# Fitting a minibinder to a YqgF/RNase H-like domain

How can a small protein cover exposed hydrophobic side chains while accommodating the charges around them? That is the problem at this site on a YqgF/RNase H-like domain-containing protein from Petrosaviidae, where leucines and aromatic rings lie among lysines, arginines and aspartates.

The target, possibly one domain of a larger protein: MKVIEPVELFQKLCSSGAVQKGRLLGLDVGQRYVGLAVSDVANRIASPGSVLVRKKTNIDIMAKVFQKLISQHSLVGFVVGYPFCLWGQSSVEAVQVRLFMEDLRNTGRLNGLTYTYWDENYTSKCVEALLEPLDLNPVKSKTIKDKFAAVGILQGYLDNMNRKLKSGNLARE

The starting 63-residue binder, two helices joined by a loop: NELAEELEEFFRANKKDLKRYVNYFLDLDDDVDFDDEDEEYTKGAEAFRQSFKLLIELFKEKQ

Here is the predicted structure of the unmutated complex.
Amino acid sequence: MKVIEPVELFQKLCSSGAVQKGRLLGLDVGQRYVGLAVSDVANRIASPGSVLVRKKTNIDIMAKVFQKLISQHSLVGFVVGYPFCLWGQSSVEAVQVRLFMEDLRNTGRLNGLTYTYWDENYTSKCVEALLEPLDLNPVKSKTIKDKFAAVGILQGYLDNMNRKLKSGNLARE
Amino acid sequence: NELAEELEEFFRANKKDLKRYVNYFLDLDDDVDFDDEDEEYTKGAEAFRQSFKLLIELFKEKQ
């Protein structure tokens, strides 16, 4: 597993040139739950995927789930939410995200996978503000927030990268 | 401000499509595939994308 810059990951998609384009998986890594999102075949729209339960004892099971997702969706890499440029509480949350990715690396099941970190500092507030007025079932709303936090992360990445591609700035970032 | 007004108007105009889109995933198990090209699904996905974009811009502006 190899961490790369956001622009480098998107350039990898654009340079593949294959009949079947690769796709991306967005991750919202929480201490108890990992929310997932998948890009469409055009890499323009993110949609909700599964929410995985995170335990100290299940990292190998989770790595197998990621292997299946990579094969099923032809994933080129992951976009992992990360609380950049924060202090105090945000530093602790950043550490747990890095520990999760290191635990995945240590399984040896995801060799050759590339991933990037993407800023998630506004994502939770935006998801809450979007979902709150929809009058959703309060018992289910916690799970749905995790799904759409991952969508927010991946969609933000896709919008930024596609804007750069359209303007011709992708190669210089 | 103008961005907040734009968001409120967009959300009001698209609330039904947003609620339908979110409720679709509320009732599903965690193994939903994205390959649905249904027009109503696409409307909901685009409404979510635009609402999220406007919210991000609004929160950044408040900084």

Every structure, gain, loss and tie here is computed rather than measured. Each candidate mutates the current lead, initially the starting binder, and is compared with it. Residues belong to the binder unless assigned to the target.

## I56V

I56, in helix 2, rests against target Y122 and C126. What does removing one carbon do?

Result: Predicted binding is stronger, and I56V is carried forward. Valine keeps only target C126, while F52 gains target V127 and Q155. The smaller side chain may let the helix settle differently.

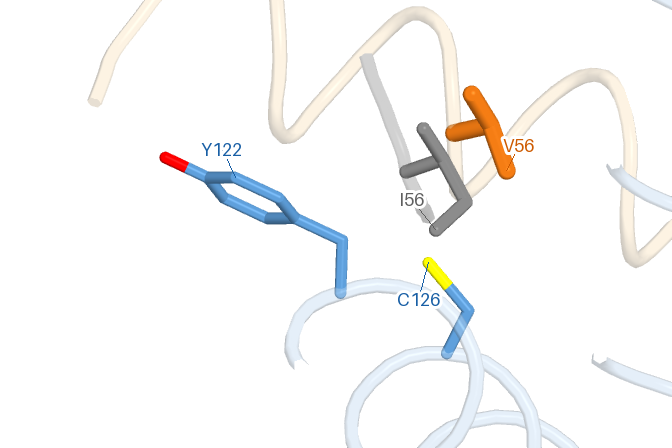
I56V near target Y122 and C126, with the old side chain gray, the new orange and target residues blue. Only one of the repeated predictions is pictured each time, with dashes for its possible hydrogen bonds; the discussion ignores those that don't recur across predictions.

## D31W + A45L

Loop residue D31 touches target S50, and A45 in helix 2 meets target I45. Is there room for more bulk?

Result: The calculation strongly disfavors the pair. Tryptophan reaches target L25, V38 and H73, among others, and leucine retains target I45, but F52 loses its recent gains. The added bulk may displace helix 2.

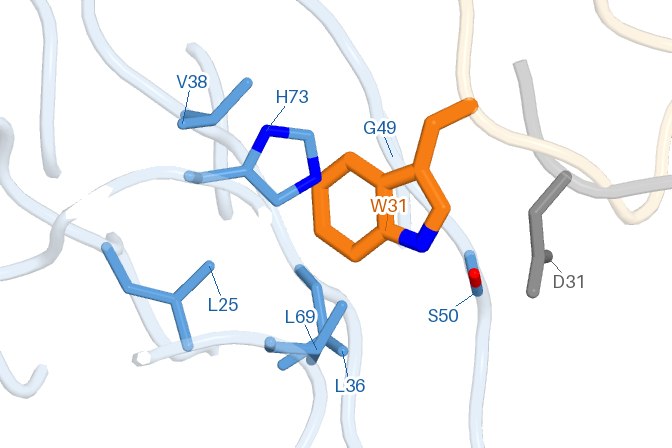
D31W near target L25, V38, S50 and H73, with the old binder laid onto the new pose.

## D35G + R49M

D35, in the loop, has no steady partner. R49, in helix 2, touches target Q155 and forms a salt bridge with target D159, close to positive target R44. Are these charges dispensable?

Result: The modelled interface deteriorates sharply. Methionine keeps target Q155 and escapes the repulsion but forfeits the bridge. That loss or glycine's flexibility could be responsible.

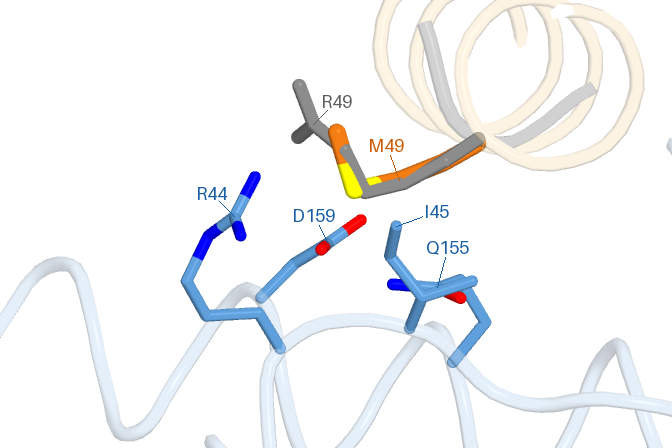
R49M near target R44, Q155 and D159.

## L26F

L26, in helix 1, lies against target K140 and I144. Would a ring suit this spot?

Result: Predicted binding is weaker. Phenylalanine only grazes target I144, suggesting that a flat ring fits less well than branched leucine.

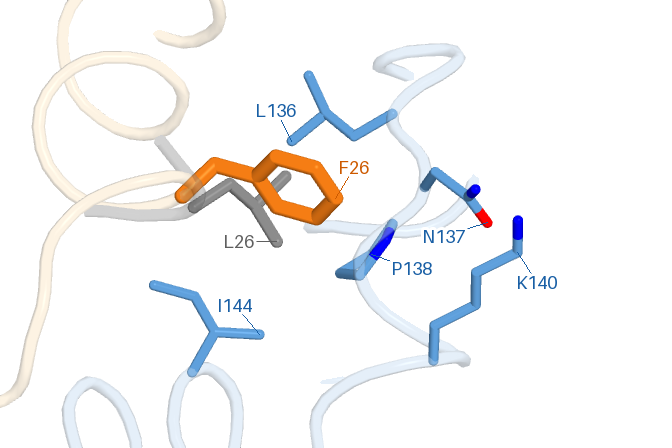
L26F near target K140 and I144.

## D36E + K53S

D36, in the loop, lacks a steady contact, and K53 in helix 2 brushes target D159. What follows from lengthening one and shortening the other?

Result: The modelled interface improves, and both mutations join the current lead. E36 forms a salt bridge with target R23, while S53 skims target D159 and R163. Longer reach and less positive charge near an arginine may both help; neither mutation is tested alone.

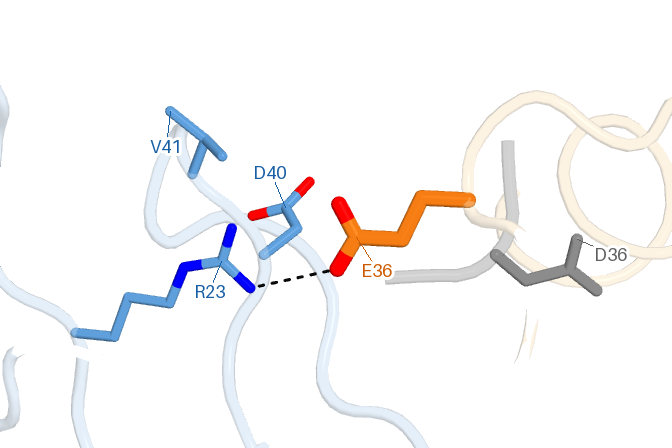
D36E near target R23, D40 and V41.

## F48M + F52Q

In helix 2, F48 covers target L130, F148 and V151, while F52 spans target T123, C126, V127, G152, Q155 and G156. Can flexible chains replace the rings?

Result: Predicted binding is much weaker. Methionine loses target V151. Glutamine hydrogen-bonds to the target G152 backbone but packs only there and on target Q155, probably too little compensation for the lost nonpolar coverage.

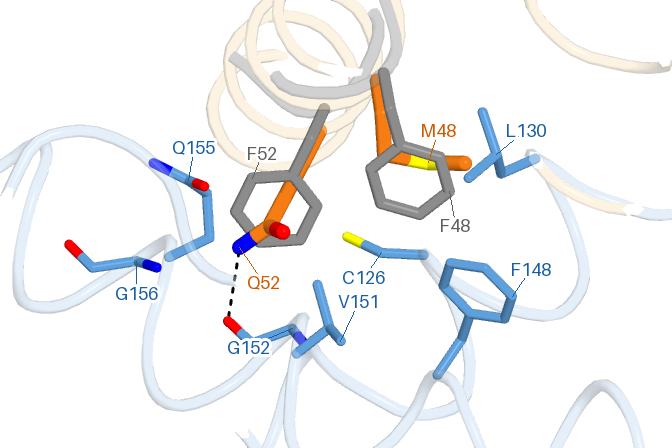
F52Q and F48M near target L130, F148, V151, G152 and Q155.

## L26Y + F48L

L26 now touches target T143 and I144, and F48 sits on target L130, F148 and V151. Can aromatic and aliphatic character trade places?

Result: This candidate is heavily disfavored by the calculation. Tyrosine adds target K140, but leucine misses target V151 and the E36 salt bridge disappears. Either mutation could disturb the fit.

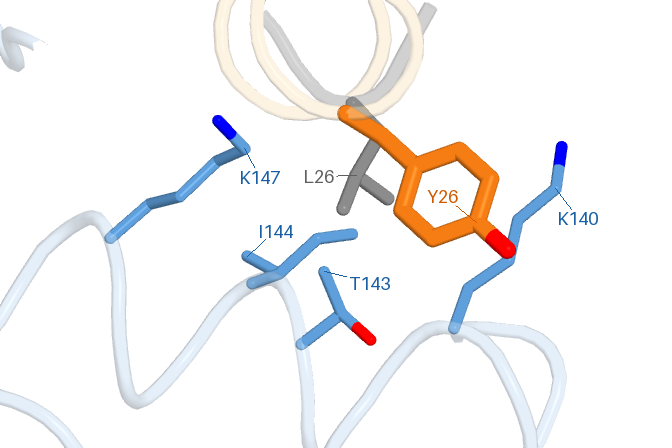
L26Y near target K140, T143, I144 and K147.

## A45I

The binder's A45 touches the target's I45. What would a larger hydrophobic group do here?

Result: The modelled interface deteriorates severely, with no reliable placement of the binder. Together with the earlier leucine candidate, this suggests space for only a small side chain.

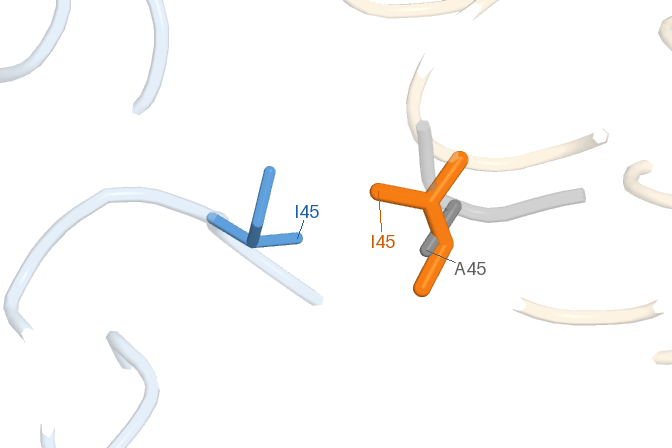
Binder mutation A45I near target I45.

## Y41D + F48D

Y41, in helix 2, touches and hydrogen-bonds to target S47; F48 covers target L130, F148 and V151. How do carboxylates fare instead?

Result: The calculation strongly disfavors them and yields no trustworthy pose. Burying charge at position 48 is probably costly, though losing Y41 may contribute.

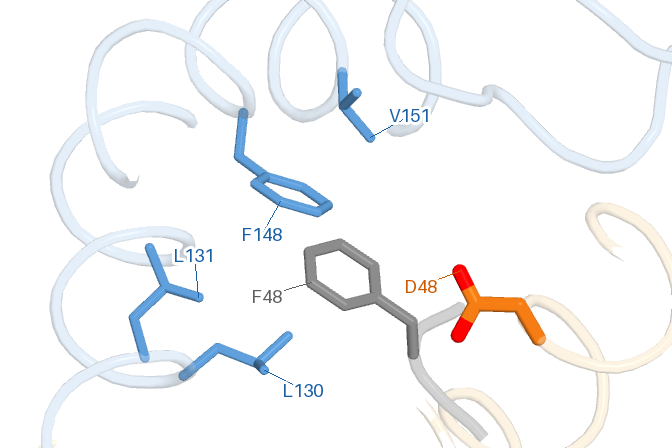
F48D near target L130, F148 and V151, with the variant laid onto the earlier design's pose.

## F52A

F52 bridges target helices, from T123, C126 and V127 across to G152, Q155 and G156. Is a methyl group enough?

Result: Predicted binding is far weaker, and the binder's position becomes uncertain. The target's glycines probably leave a hollow that a ring fills and alanine cannot.

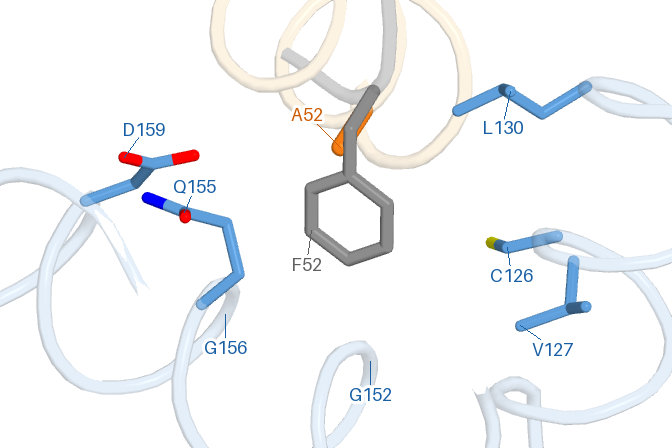
F52A near target C126, V127, G152, Q155 and G156.

## E57Y

E57, in helix 2, makes a salt bridge with target R163. Could tyrosine partner that arginine?

Result: The mutation is disfavored by the calculation. Tyrosine finds no lasting contact, so the charge pairing apparently goes unreplaced.

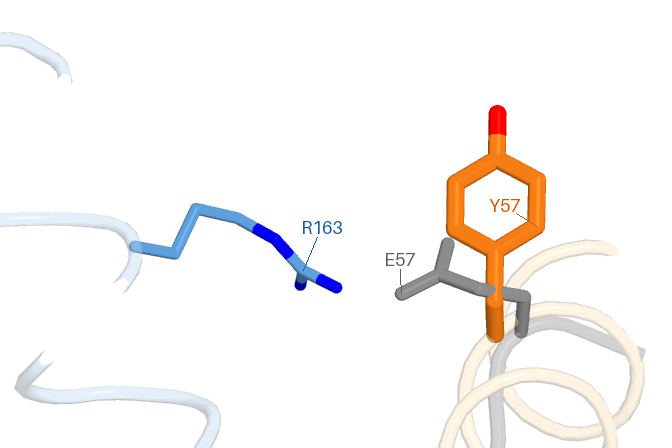
E57Y near target R163.

## Y21E

Y21, in helix 1, leans on target F148. What happens with an acid there?

Result: The modelled interface deteriorates greatly, leaving no dependable pose. Glutamate likely makes a poor cover for the target's nonpolar ring.

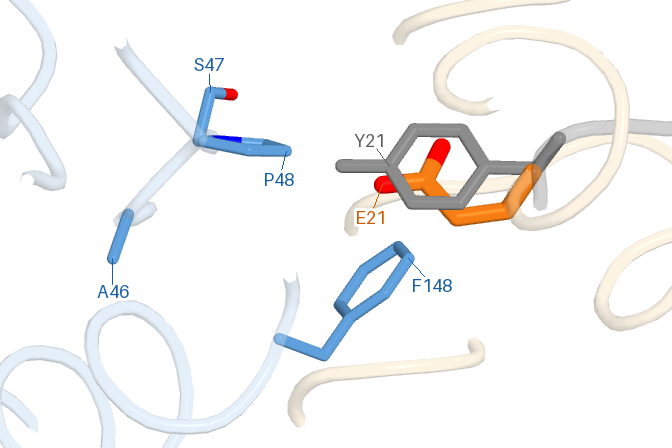
Y21E near target S47, P48 and F148.

## L28I

L28, in the loop, only just reaches target K147. Does its branching matter?

Result: Predicted binding is essentially unchanged, and the current lead stays. Isoleucine's contact is equally marginal. D27 gains a salt bridge with target K140, without evident benefit.

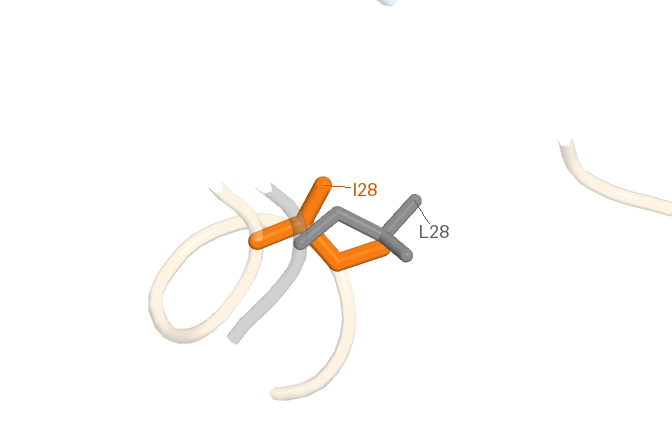
L28I, with no target residue close enough to draw.

## F48I

F48 contacts target L130, F148 and V151. Is hydrophobicity alone sufficient?

Result: Predicted binding weakens. Like methionine and leucine, isoleucine keeps target L130 and F148 but misses V151. With no accompanying mutation, this points to the ring's size and shape.

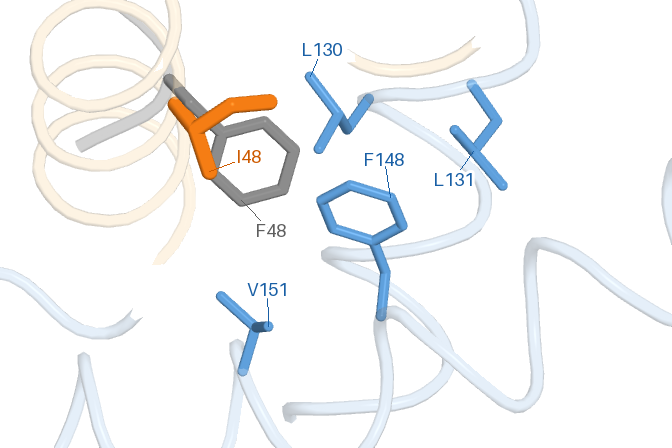
F48I near target L130, F148 and V151.

## V22S

V22, in helix 1, nestles against target L131, L136 and F148. How would a hydroxyl group do?

Result: The calculation disfavors it. Serine loses target L131 and is probably too small and polar for this greasy patch.

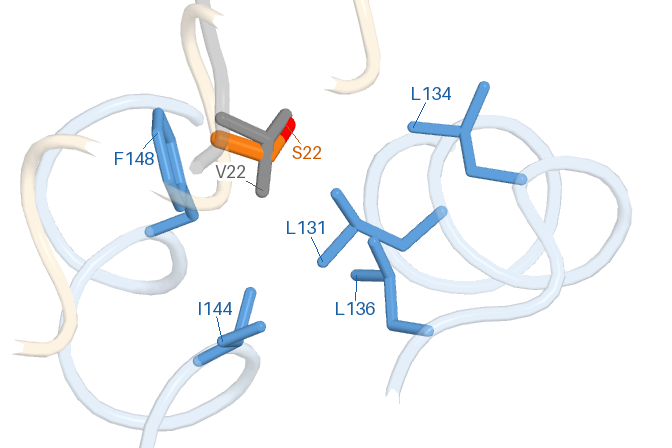
V22S near target L131, L136 and F148.

## D38N

D38, in the loop, has no consistent target contact. Does neutralizing it matter?

Result: The calculation favors D38N, which enters the current lead. Asparagine has no steady partner either, so contacts do not explain the gain. Easing repulsion within the acidic loop is one possibility.

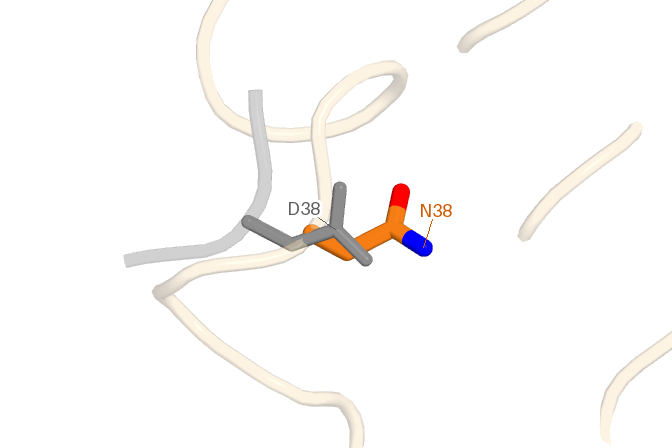
D38N, with no target residue close enough to draw.

## F25I + V32L

F25, in helix 1, touches target S47, P48 and F148; loop residue V32 has no stable contact. What does exchanging these hydrophobic groups do?

Result: The modelled interface deteriorates. I25 loses target S47, perhaps through shorter reach, while L32 remains without a partner.

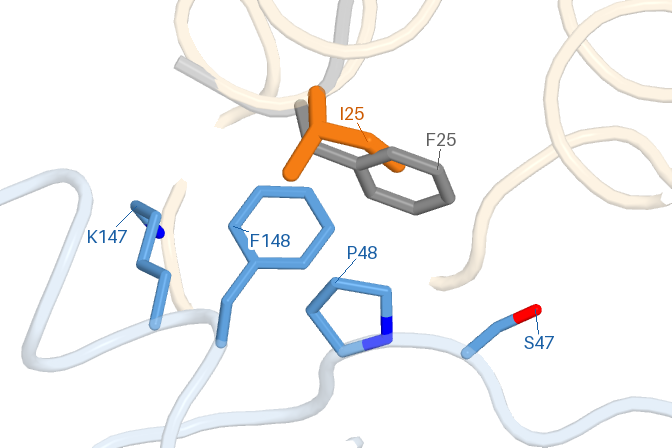
F25I near target S47, P48 and F148.

## V32L

V32 makes no sustained contact with the target. What does leucine do on its own?

Result: Predicted binding is about the same, and the current lead is retained. L32 still finds no partner, which implicates F25I in the previous decline.

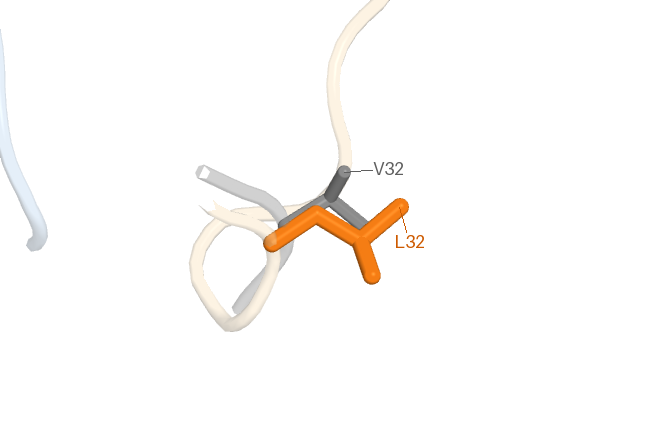
V32L, with no target residue close enough to draw.

## What the predictions favor

The best design carries D36E + D38N + K53S + I56V. Its modelled interface is confidently placed, and predicted binding is much stronger than at the start.

Its sequence: NELAEELEEFFRANKKDLKRYVNYFLDLDDDVDFDEENEEYTKGAEAFRQSFSLLVELFKEKQ

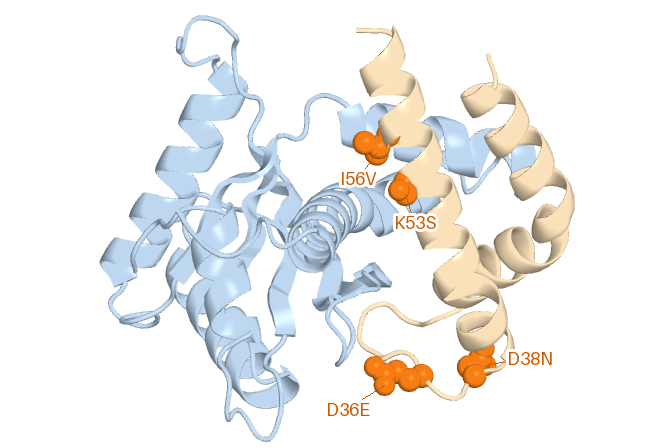
The final complex, target pale blue and binder pale orange, with side chains that differ from the start as orange spheres.

The predictions favor a nonpolar core built around aromatic rings. Y21, F25 and F48 gather around target F148, and F52 fills the space between target C126 and G152. Aliphatic side chains complete it: V22 against target L131, L26 against target I144, compact V56 against target C126, and small A45 facing target I45.

At the rim, the favored design pairs opposite charges: E36 with target R23, E57 with target R163, and R49 with target D159, though only E57 is tested alone. Loop positions 28 and 32 tolerate conservative swaps, and 38 does better as asparagine than aspartate.

The calculations argue against shrinking the core rings, putting polar or charged groups in the core, and adding bulk at 26 or 45.